# Substitutions in a minibinder for a sigma-70 ECF-like protein

The target is an RNA polymerase sigma-70 ECF-like HTH domain-containing protein from Planctomycetota.

Target sequence: MISAGQTGDPDAQQALASLCESYWLPLYSYARRRVNHLDDAQEMTQAFFSELLEKNVIATATPERGRFRSYLLTAFKHFLSKQWEKAKAQKRGGGKQPLSLDFDSADSTFQIESESQRTADQIYDQQWAITLLGKVMQRLESDCQQSGKAEQFTHLKPFMIGDHPGITYQQVAQKLGLSEAAAKTAASRLRKQFGQLLRDEISQTVTDLNEIEDEIRSLFSVLSK

Starting binder: MIEYILRWVKRFSKLFPGEAEGISVIDAINFFLIAFLKRTFLGDDDDNVAGHFLSFFRRKRRQ

Modelled complex:
């Protein structure tokens, strides 16, 4: 994650867009667990990102140690605490010029997490992991499209975890003009490519190559809880 | 990926109704994501997804 300048700088706007893409849903999911009203969670999430851009925090936010993910959650917690004390003293403020955040899509999928006994911090970490893995999967799909392997990706994607109950490797191999063994090898290759892309994505949010392995361990830890 | 996991859990619930009781959707998502990561980084090509799913949730219920 790179920030190159002041508010209104095209590089700062690009960095904000990238930050919003990666972290708005994890932070919103955190806020939904912490606040009682849907509208409050949306307003606070929106206001937080607006404040980050206004104060140019992204341009100067380079944690000396640790992960950007943890830094950002800590900053959000402090922001919510300030807004909560402000709301108790006066009525809630109106909206600012909104970023284009798709709360409707998020709210339609939020039902899954609202039935969980997980803490707000665990929900943030869970949503971070899902968002990261989804982003890497989209990048893998894009790479396959650019290399002429879109059909192979589409048919093999269900097998990247393991066997799919409604589809066999035999059926997919037949469609792709491959042997069953070749189809299994192709699925394994896709998983290896995914792992490489995941490492690449993580490297953009840590300060040290040694931290890449720590972040991968965090994925396992977060998902095991 | 999440849509695949949700369809799998639905089919599992029909096949093993007693075993599916009390399974959290989020726990099921986490199971499949962990299985995916293990295959990605450890190279394990074990295709016994249903067996591993059942074992995992039996352990969770004990906690």
């Amino acid at each position: 994650m790179i920030s190159a300048g002041q508010t209104g700088d095209p590089d700062a706007q690009q960095a904000l867009a990238s930050l919003c893409e990666s972290y708005w849903l994890p932070l919103y999911s955190y806020a939904r667990r912490r606040v009682n009203h849907l509208d409050d969670a949306q307003e606070m999430t929106q206001a937080f990102f607006s404040e980050l851009l206004e104060k140019n925090v992204i341009a100067t936010a380079t944690p000396e140690r640790g992960r950007f993910r943890s830094y950002l959650l800590t900053a959000f917690k402090h922001f919510l605490s300030k807004q909560w004390e402000k709301a108790k003293a006066q009525k809630r403020g109106g909206g600012k010029q909104p970023l284009s955040l798709d709360f409707d899509s998020a709210d339609s999928t939020f039902q899954i997490e609202s039935e969980s006994q997980r803490t707000a911090d665990q929900i943030y970490d869970q949503q971070w992991a899902i968002t990261l893995l989804g982003k890497v999967m989209q990048r893998l799909e894009s790479d396959c499209q650019q290399s002429g392997k879109a059909e192979q990706f589409t048919h093999l994607k269900p097998f990247m975890i393991g066997d799919h109950p409604g589809i066999t490797y035999q059926q997919v191999a037949q469609k792709l003009g491959l042997s069953e063994a070749a189809a299994k090898t192709a699925a394994s290759r896709l998983r290896k490519q995914f792992g490489q892309l995941l490492r690449d994505e993580i490297s953009q949010t840590v300060t040290d190559l040694n931290e890449i392995e720590d972040e991968i361990r965090s994925l396992f830890s977060v998902l095991s809880k | 990926m999440i849509e695949y996991i949700l369809r799998w859990v639905k089919r599992f619930s029909k096949l093993f109704p007693g075993e599916a009781e009390g399974i959290s959707v989020i726990d099921a998502i986490n199971f499949f994501l962990i299985a995916f990561l293990k295959r990605t980084f450890l190279g394990d090509d074990d295709d016994n997804v249903a067996g591993h799913f059942l074992s995992f949730f039996r352990r969770k219920r004990r906690q």

All structures and binding effects here are computed predictions, and experiments might show otherwise.

## R11K and R39K

Two binder arginines become lysines: R11, in helix 1, rests on target P165, while R39, in helix 2, touches the similarly charged target R191. The pair is predicted to be harmless but no gain, so the starting design remains the incumbent. K11 adds contact with target H164 and a hydrogen bond to the P165 backbone. K39 stays near R191, probably leaving any repulsion unrelieved.

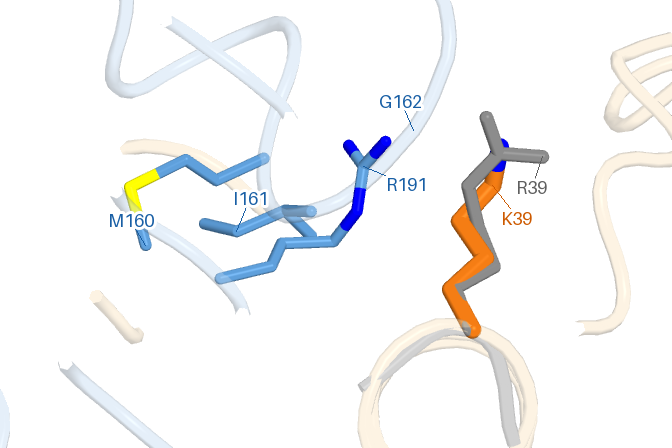
R39K near target I161 and R191, with the old side chain gray, the new one orange and target residues blue. Dashes in these pictures mark polar contacts in a single prediction; only those that persist from model to model count as bonds in the text.

## Y4H

Histidine replaces Y4, a helix 1 residue lying against target I161 and H164. The predicted effect is neutral, and the incumbent stays. H4 meets target K157 and P158 instead, apparently an even trade.

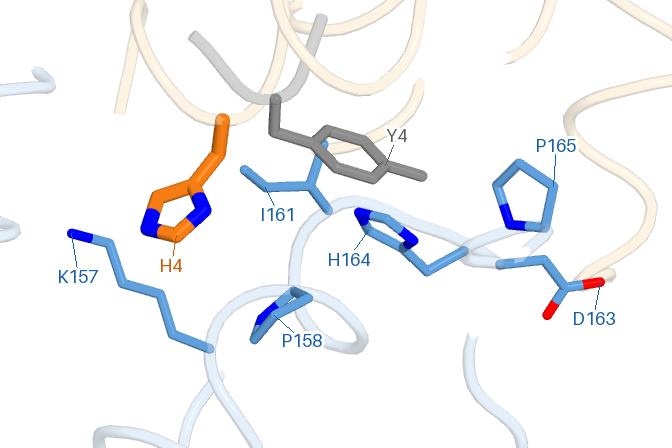
Y4H among target K157, P158, I161 and H164.

## W8Y and I34K

This mutant alters W8, which leans from helix 1 onto target P165, and I34, which joins helix 2 to target F220 and L223. It is predicted to be harmless, without displacing the incumbent. Y8 touches target H164 and P165, while K34 retains F220 and hydrogen-bonds to target S224. These gains may offset a hydrogen bond lost between binder N30 and the target L223 backbone.

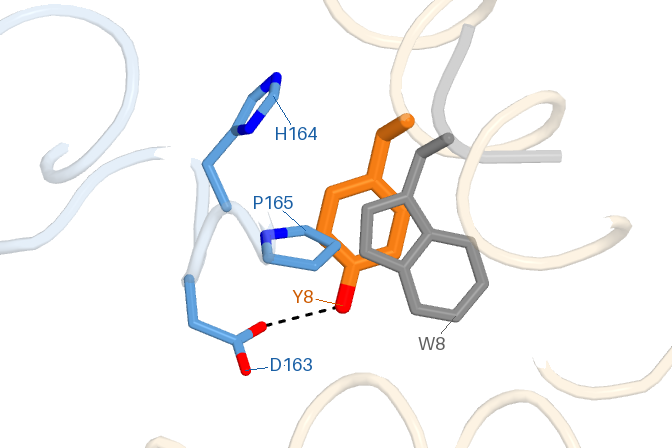
W8Y beside target D163, H164 and P165.

## D45S

Binder loop residue D45, which forms a salt bridge with target R191, becomes serine. Essentially no change is predicted, and D45 is kept. S45 has no lasting partner, suggesting that the bridge contributes little, as is common for ion pairs open to water.

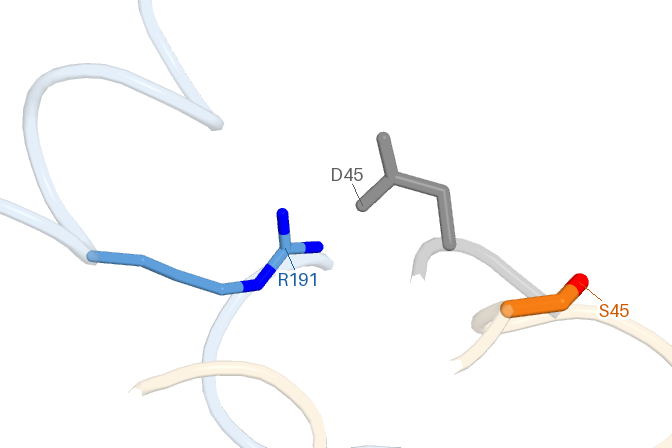
D45S and target R191.

## I34H and F41P

In helix 2, histidine replaces I34, beside target F220 and L223, and proline replaces F41, which covers target G195, L198, R199 and I216. The combination is predicted to be very harmful and is dropped. The mutant cannot be placed reliably on the target. Proline lacks the amide hydrogen a helix uses, making it the likelier culprit, although the substitutions are not tested separately.

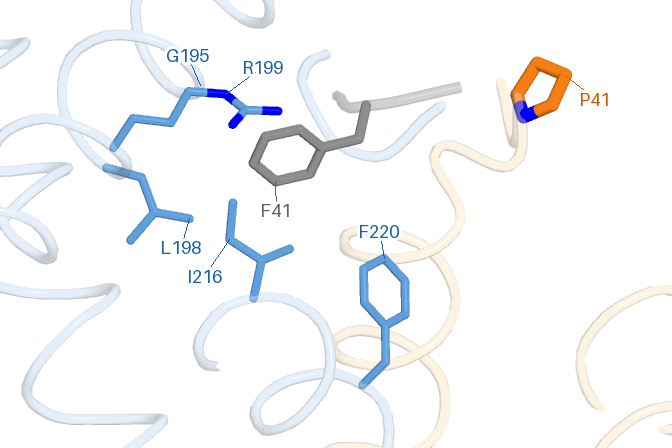
F41P overlaid on the incumbent's pose, near target G195, L198, R199 and I216.

## I26T and I34V

Two helix 2 isoleucines shrink: I26, against target E113 and R118, and I34, against target F220 and L223. Their replacement is predicted to be harmless, leaving the incumbent in place. T26 only grazes the target, V34 keeps L223, and binder L37 gains target L219. Neither position seems to need isoleucine's full bulk.

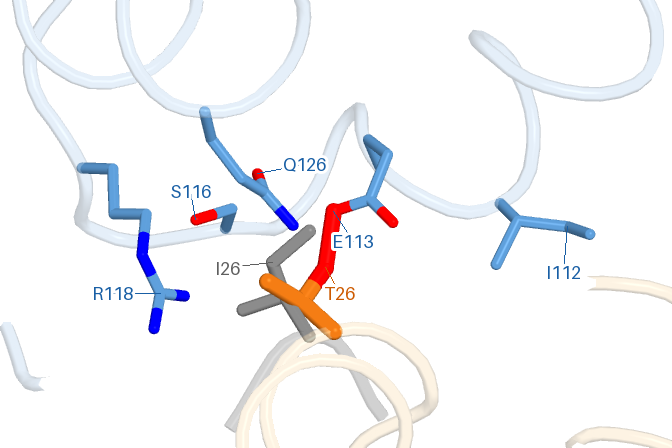
I26T near target E113, R118 and Q126.

## L33V and R39P

Valine replaces L33, which contacts target L133 and L223, and proline replaces R39, next to target R191. This helix 2 mutant is predicted to be severely harmful and is set aside. No dependable bound arrangement emerges. Proline may distort the helix, and valine may leave a hydrophobic gap, but their shares cannot be separated.

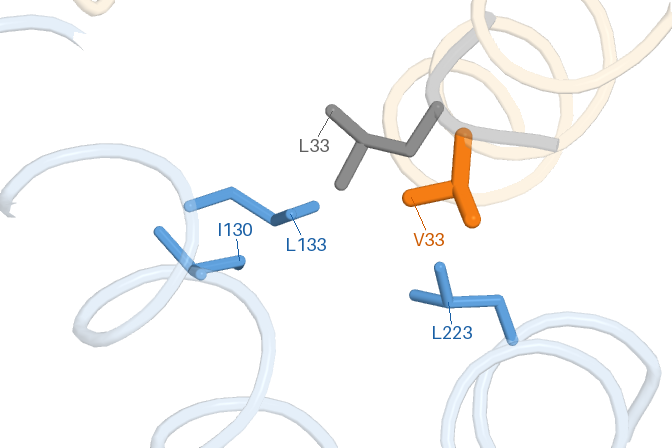
L33V overlaid on the incumbent's pose, near target I130, L133 and L223.

## L37V

L37, on helix 2 against target F220, is shortened to valine. The prediction is neutral, so leucine stays. V37 touches target L219 and F220, while contacts elsewhere come and go. A smaller hydrophobic side chain apparently suffices.

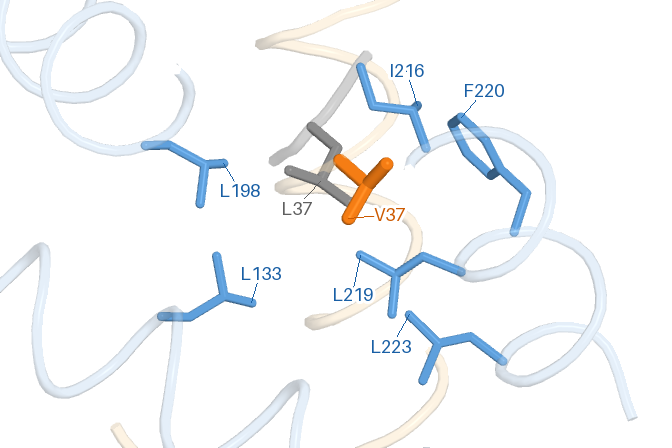
L37V among target L133, L219, F220 and L223.

## W8K and A35L

Lysine replaces W8, which rests on target P165, and leucine replaces helix 2 residue A35, which brushes target I161. Together they are predicted to be helpful, and this mutant becomes the incumbent. K8 lies along I161 and hydrogen-bonds to the backbone of target G162 and D163, while binder R11 gains a salt bridge to D163. L35 makes no persistent contact. The gain plausibly comes from lysine's fit to this loop's carbonyls and negative charge, though leucine could also contribute.

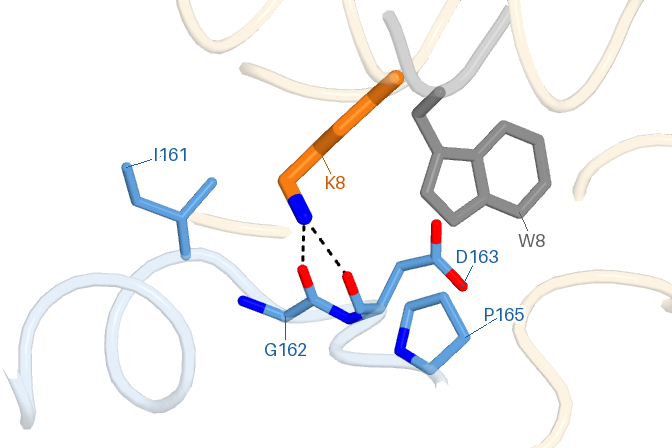
W8K beside target I161, G162, D163 and P165.

## I2R

Early in helix 1, I2 touches target I130. Substituting arginine is predicted to be helpful, and I2R is carried forward. R2 preserves that contact, reaches target L25 and hydrogen-bonds to target Q127. Binder K8 also gains a salt bridge with target D163. Arginine probably suits the site because its hydrocarbon stem covers a nonpolar surface while its tip finds a polar partner.

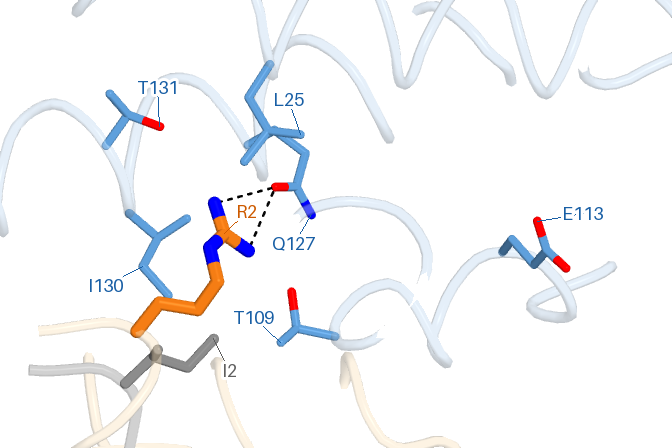
I2R near target L25, Q127 and I130.

## K8A

Alanine replaces K8, which engages target I161, the G162 and D163 backbone, and the D163 carboxylate. The substitution is predicted to be harmful, so lysine remains. A8 still touches D163, but the hydrogen bonds and salt bridge disappear, supporting a role for lysine's reach and amino group.

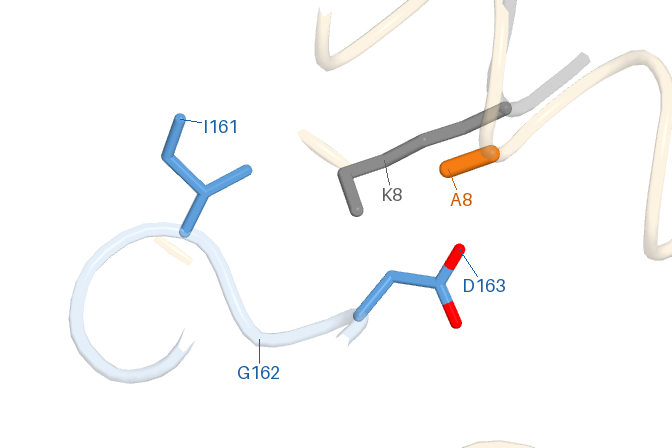
K8A beside target I161, G162 and D163.

## R2K and F32V

R2, in contact with target L25, Q127 and I130, becomes lysine, while F32, skimming target D163 from helix 2, becomes valine. A strongly harmful effect is predicted, and the incumbent stands. The binder shifts: K2 has no stable partner, V32 merely brushes target I161, and binder M1 leaves target L133 and G134. Lysine may fail to mimic arginine's broad tip, or the lost ring may have supported the binder's fold.

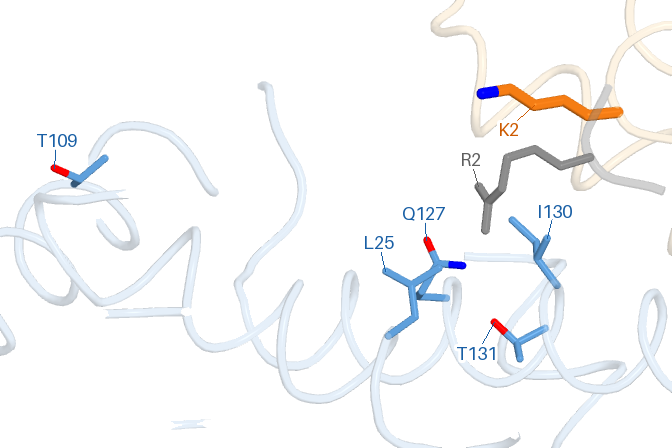
R2K near target L25, Q127 and I130.

## F57L

F57, in helix 3, has no sustained contact with the target. Leucine here is predicted to be helpful and joins the incumbent. L57 also stays off the target, but the binder repositions. Binder Y4 and K8 gain hydrogen bonds to the backbone of target K157 and P158, respectively, while K8 gives up its hydrogen bond and salt bridge to target D163. Altered packing within the binder may be responsible, since no direct contact explains the result.

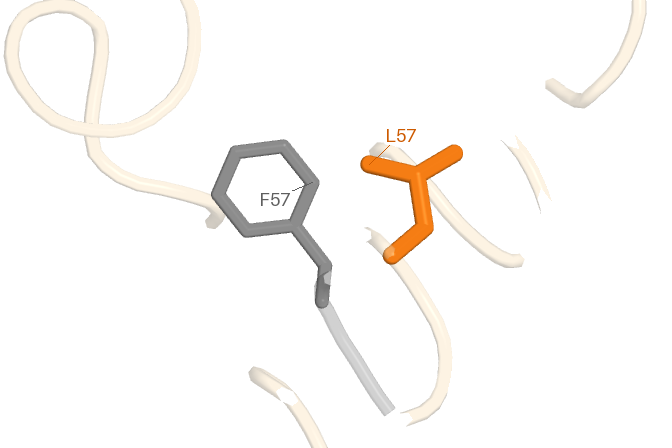
F57L, with no target residue near enough to draw.

## I26V

Valine replaces I26, which rests against target R118. This is predicted to be harmless, with no advantage, and is not adopted. V26 keeps the contact, again suggesting latitude in size here.

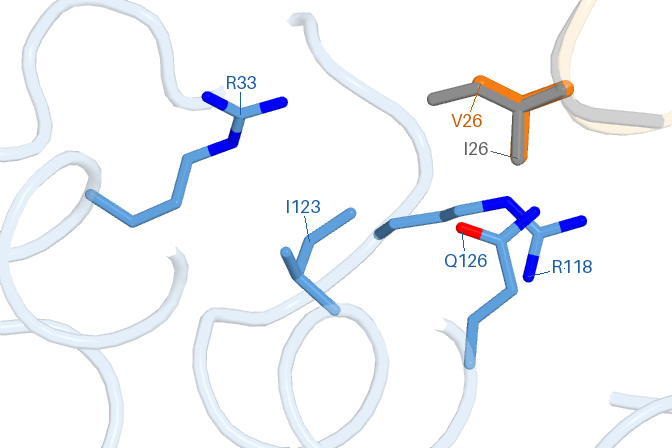
I26V near target R118, I123 and Q126.

## M1N

The binder's N-terminal M1, nestled against target L133, M137 and F194, becomes asparagine. The mutant is predicted to be highly harmful and is discarded. N1 abandons that patch to hydrogen-bond with target K157, and binder Y4 and K8 lose their bonds to the target backbone at K157 and P158. A short polar side chain seems a poor substitute for methionine on this hydrophobic surface.

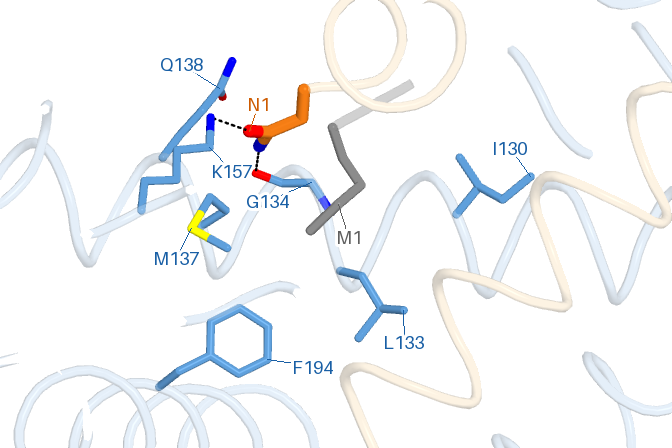
M1N among target L133, M137, K157 and F194.

## I5M

I5, in helix 1, makes only glancing contact with target I161. Methionine in its place is predicted to be harmful, and isoleucine is retained. M5 is just as peripheral, but binder M1 loses target M137, and binder Y4 and K8 lose their hydrogen bonds to target K157 and P158. Despite new contacts with target G162 and D163, helix 1 may sit less favorably.

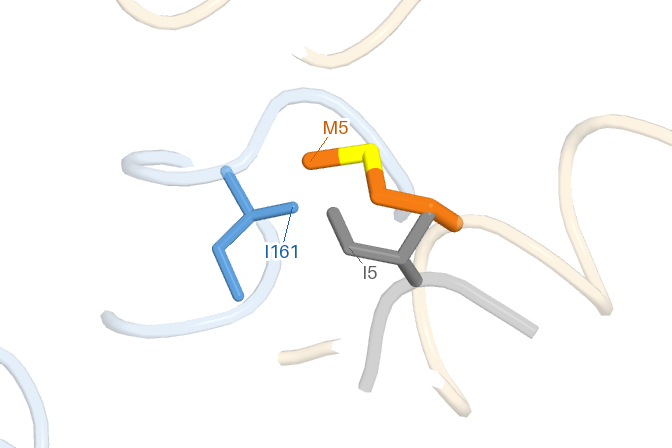
I5M and target I161.

## F41V

Valine replaces F41, whose ring spans target G195, L198, R199 and I216. The substitution is predicted to be helpful, making this mutant the incumbent. V41 keeps only I216, but binder L37 gains target L133, binder K38 gains target F220, and binder T40 gains target R191. The smaller side chain may let helix 2 settle closer, without the backbone penalty expected of proline.

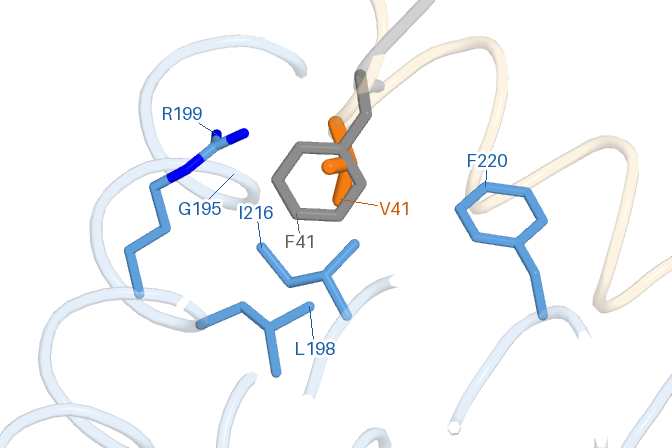
F41V near target L198, R199, I216 and F220.

## The resulting design

The best design carries I2R, W8K, A35L, F41V and F57L. It is predicted to be far better than the start, with a confidently modelled interface.

Final sequence: MREYILRKVKRFSKLFPGEAEGISVIDAINFFLILFLKRTVLGDDDDNVAGHFLSFLRRKRRQ

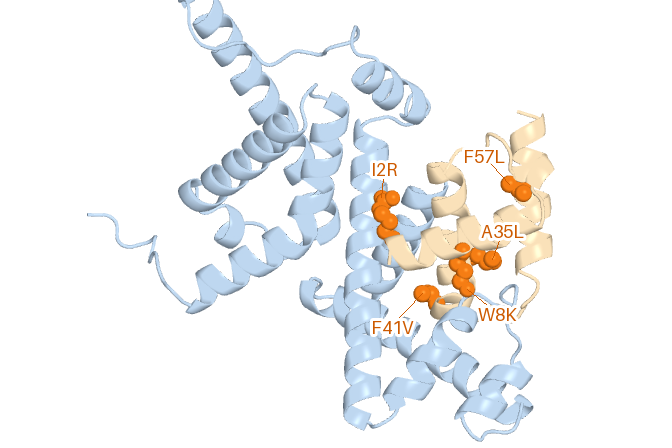
The final complex, with the target pale blue, the binder pale orange and side chains that differ from the start as orange spheres.

## What this target wants

The predictions favor hydrophobic cover for the target's helices. Binder M1 lies against target I130, L133, M137 and F194, and binder L33, F36 and L37 extend that cover toward target M160, L219, F220 and L223. F36 is never varied, so its role rests on contacts alone, as do those of binder D27 and N30, which pair with target R118 and Q126. At binder position 41, valine is preferred to phenylalanine.

Around this core, they favor long basic side chains: arginine at binder position 2 for target Q127 and I130, and lysine at position 8 to donate hydrogen bonds along target P158 to H164. Isoleucine at 5 and leucine at 57 appear to matter indirectly. Binder positions 26, 34, 37 and 45 tolerate smaller residues.

The predictions argue against a short polar residue at position 1, methionine at 5 and alanine at 8. Prolines in helix 2 and the R2K and F32V combination also look best avoided, although that evidence comes only from double mutants.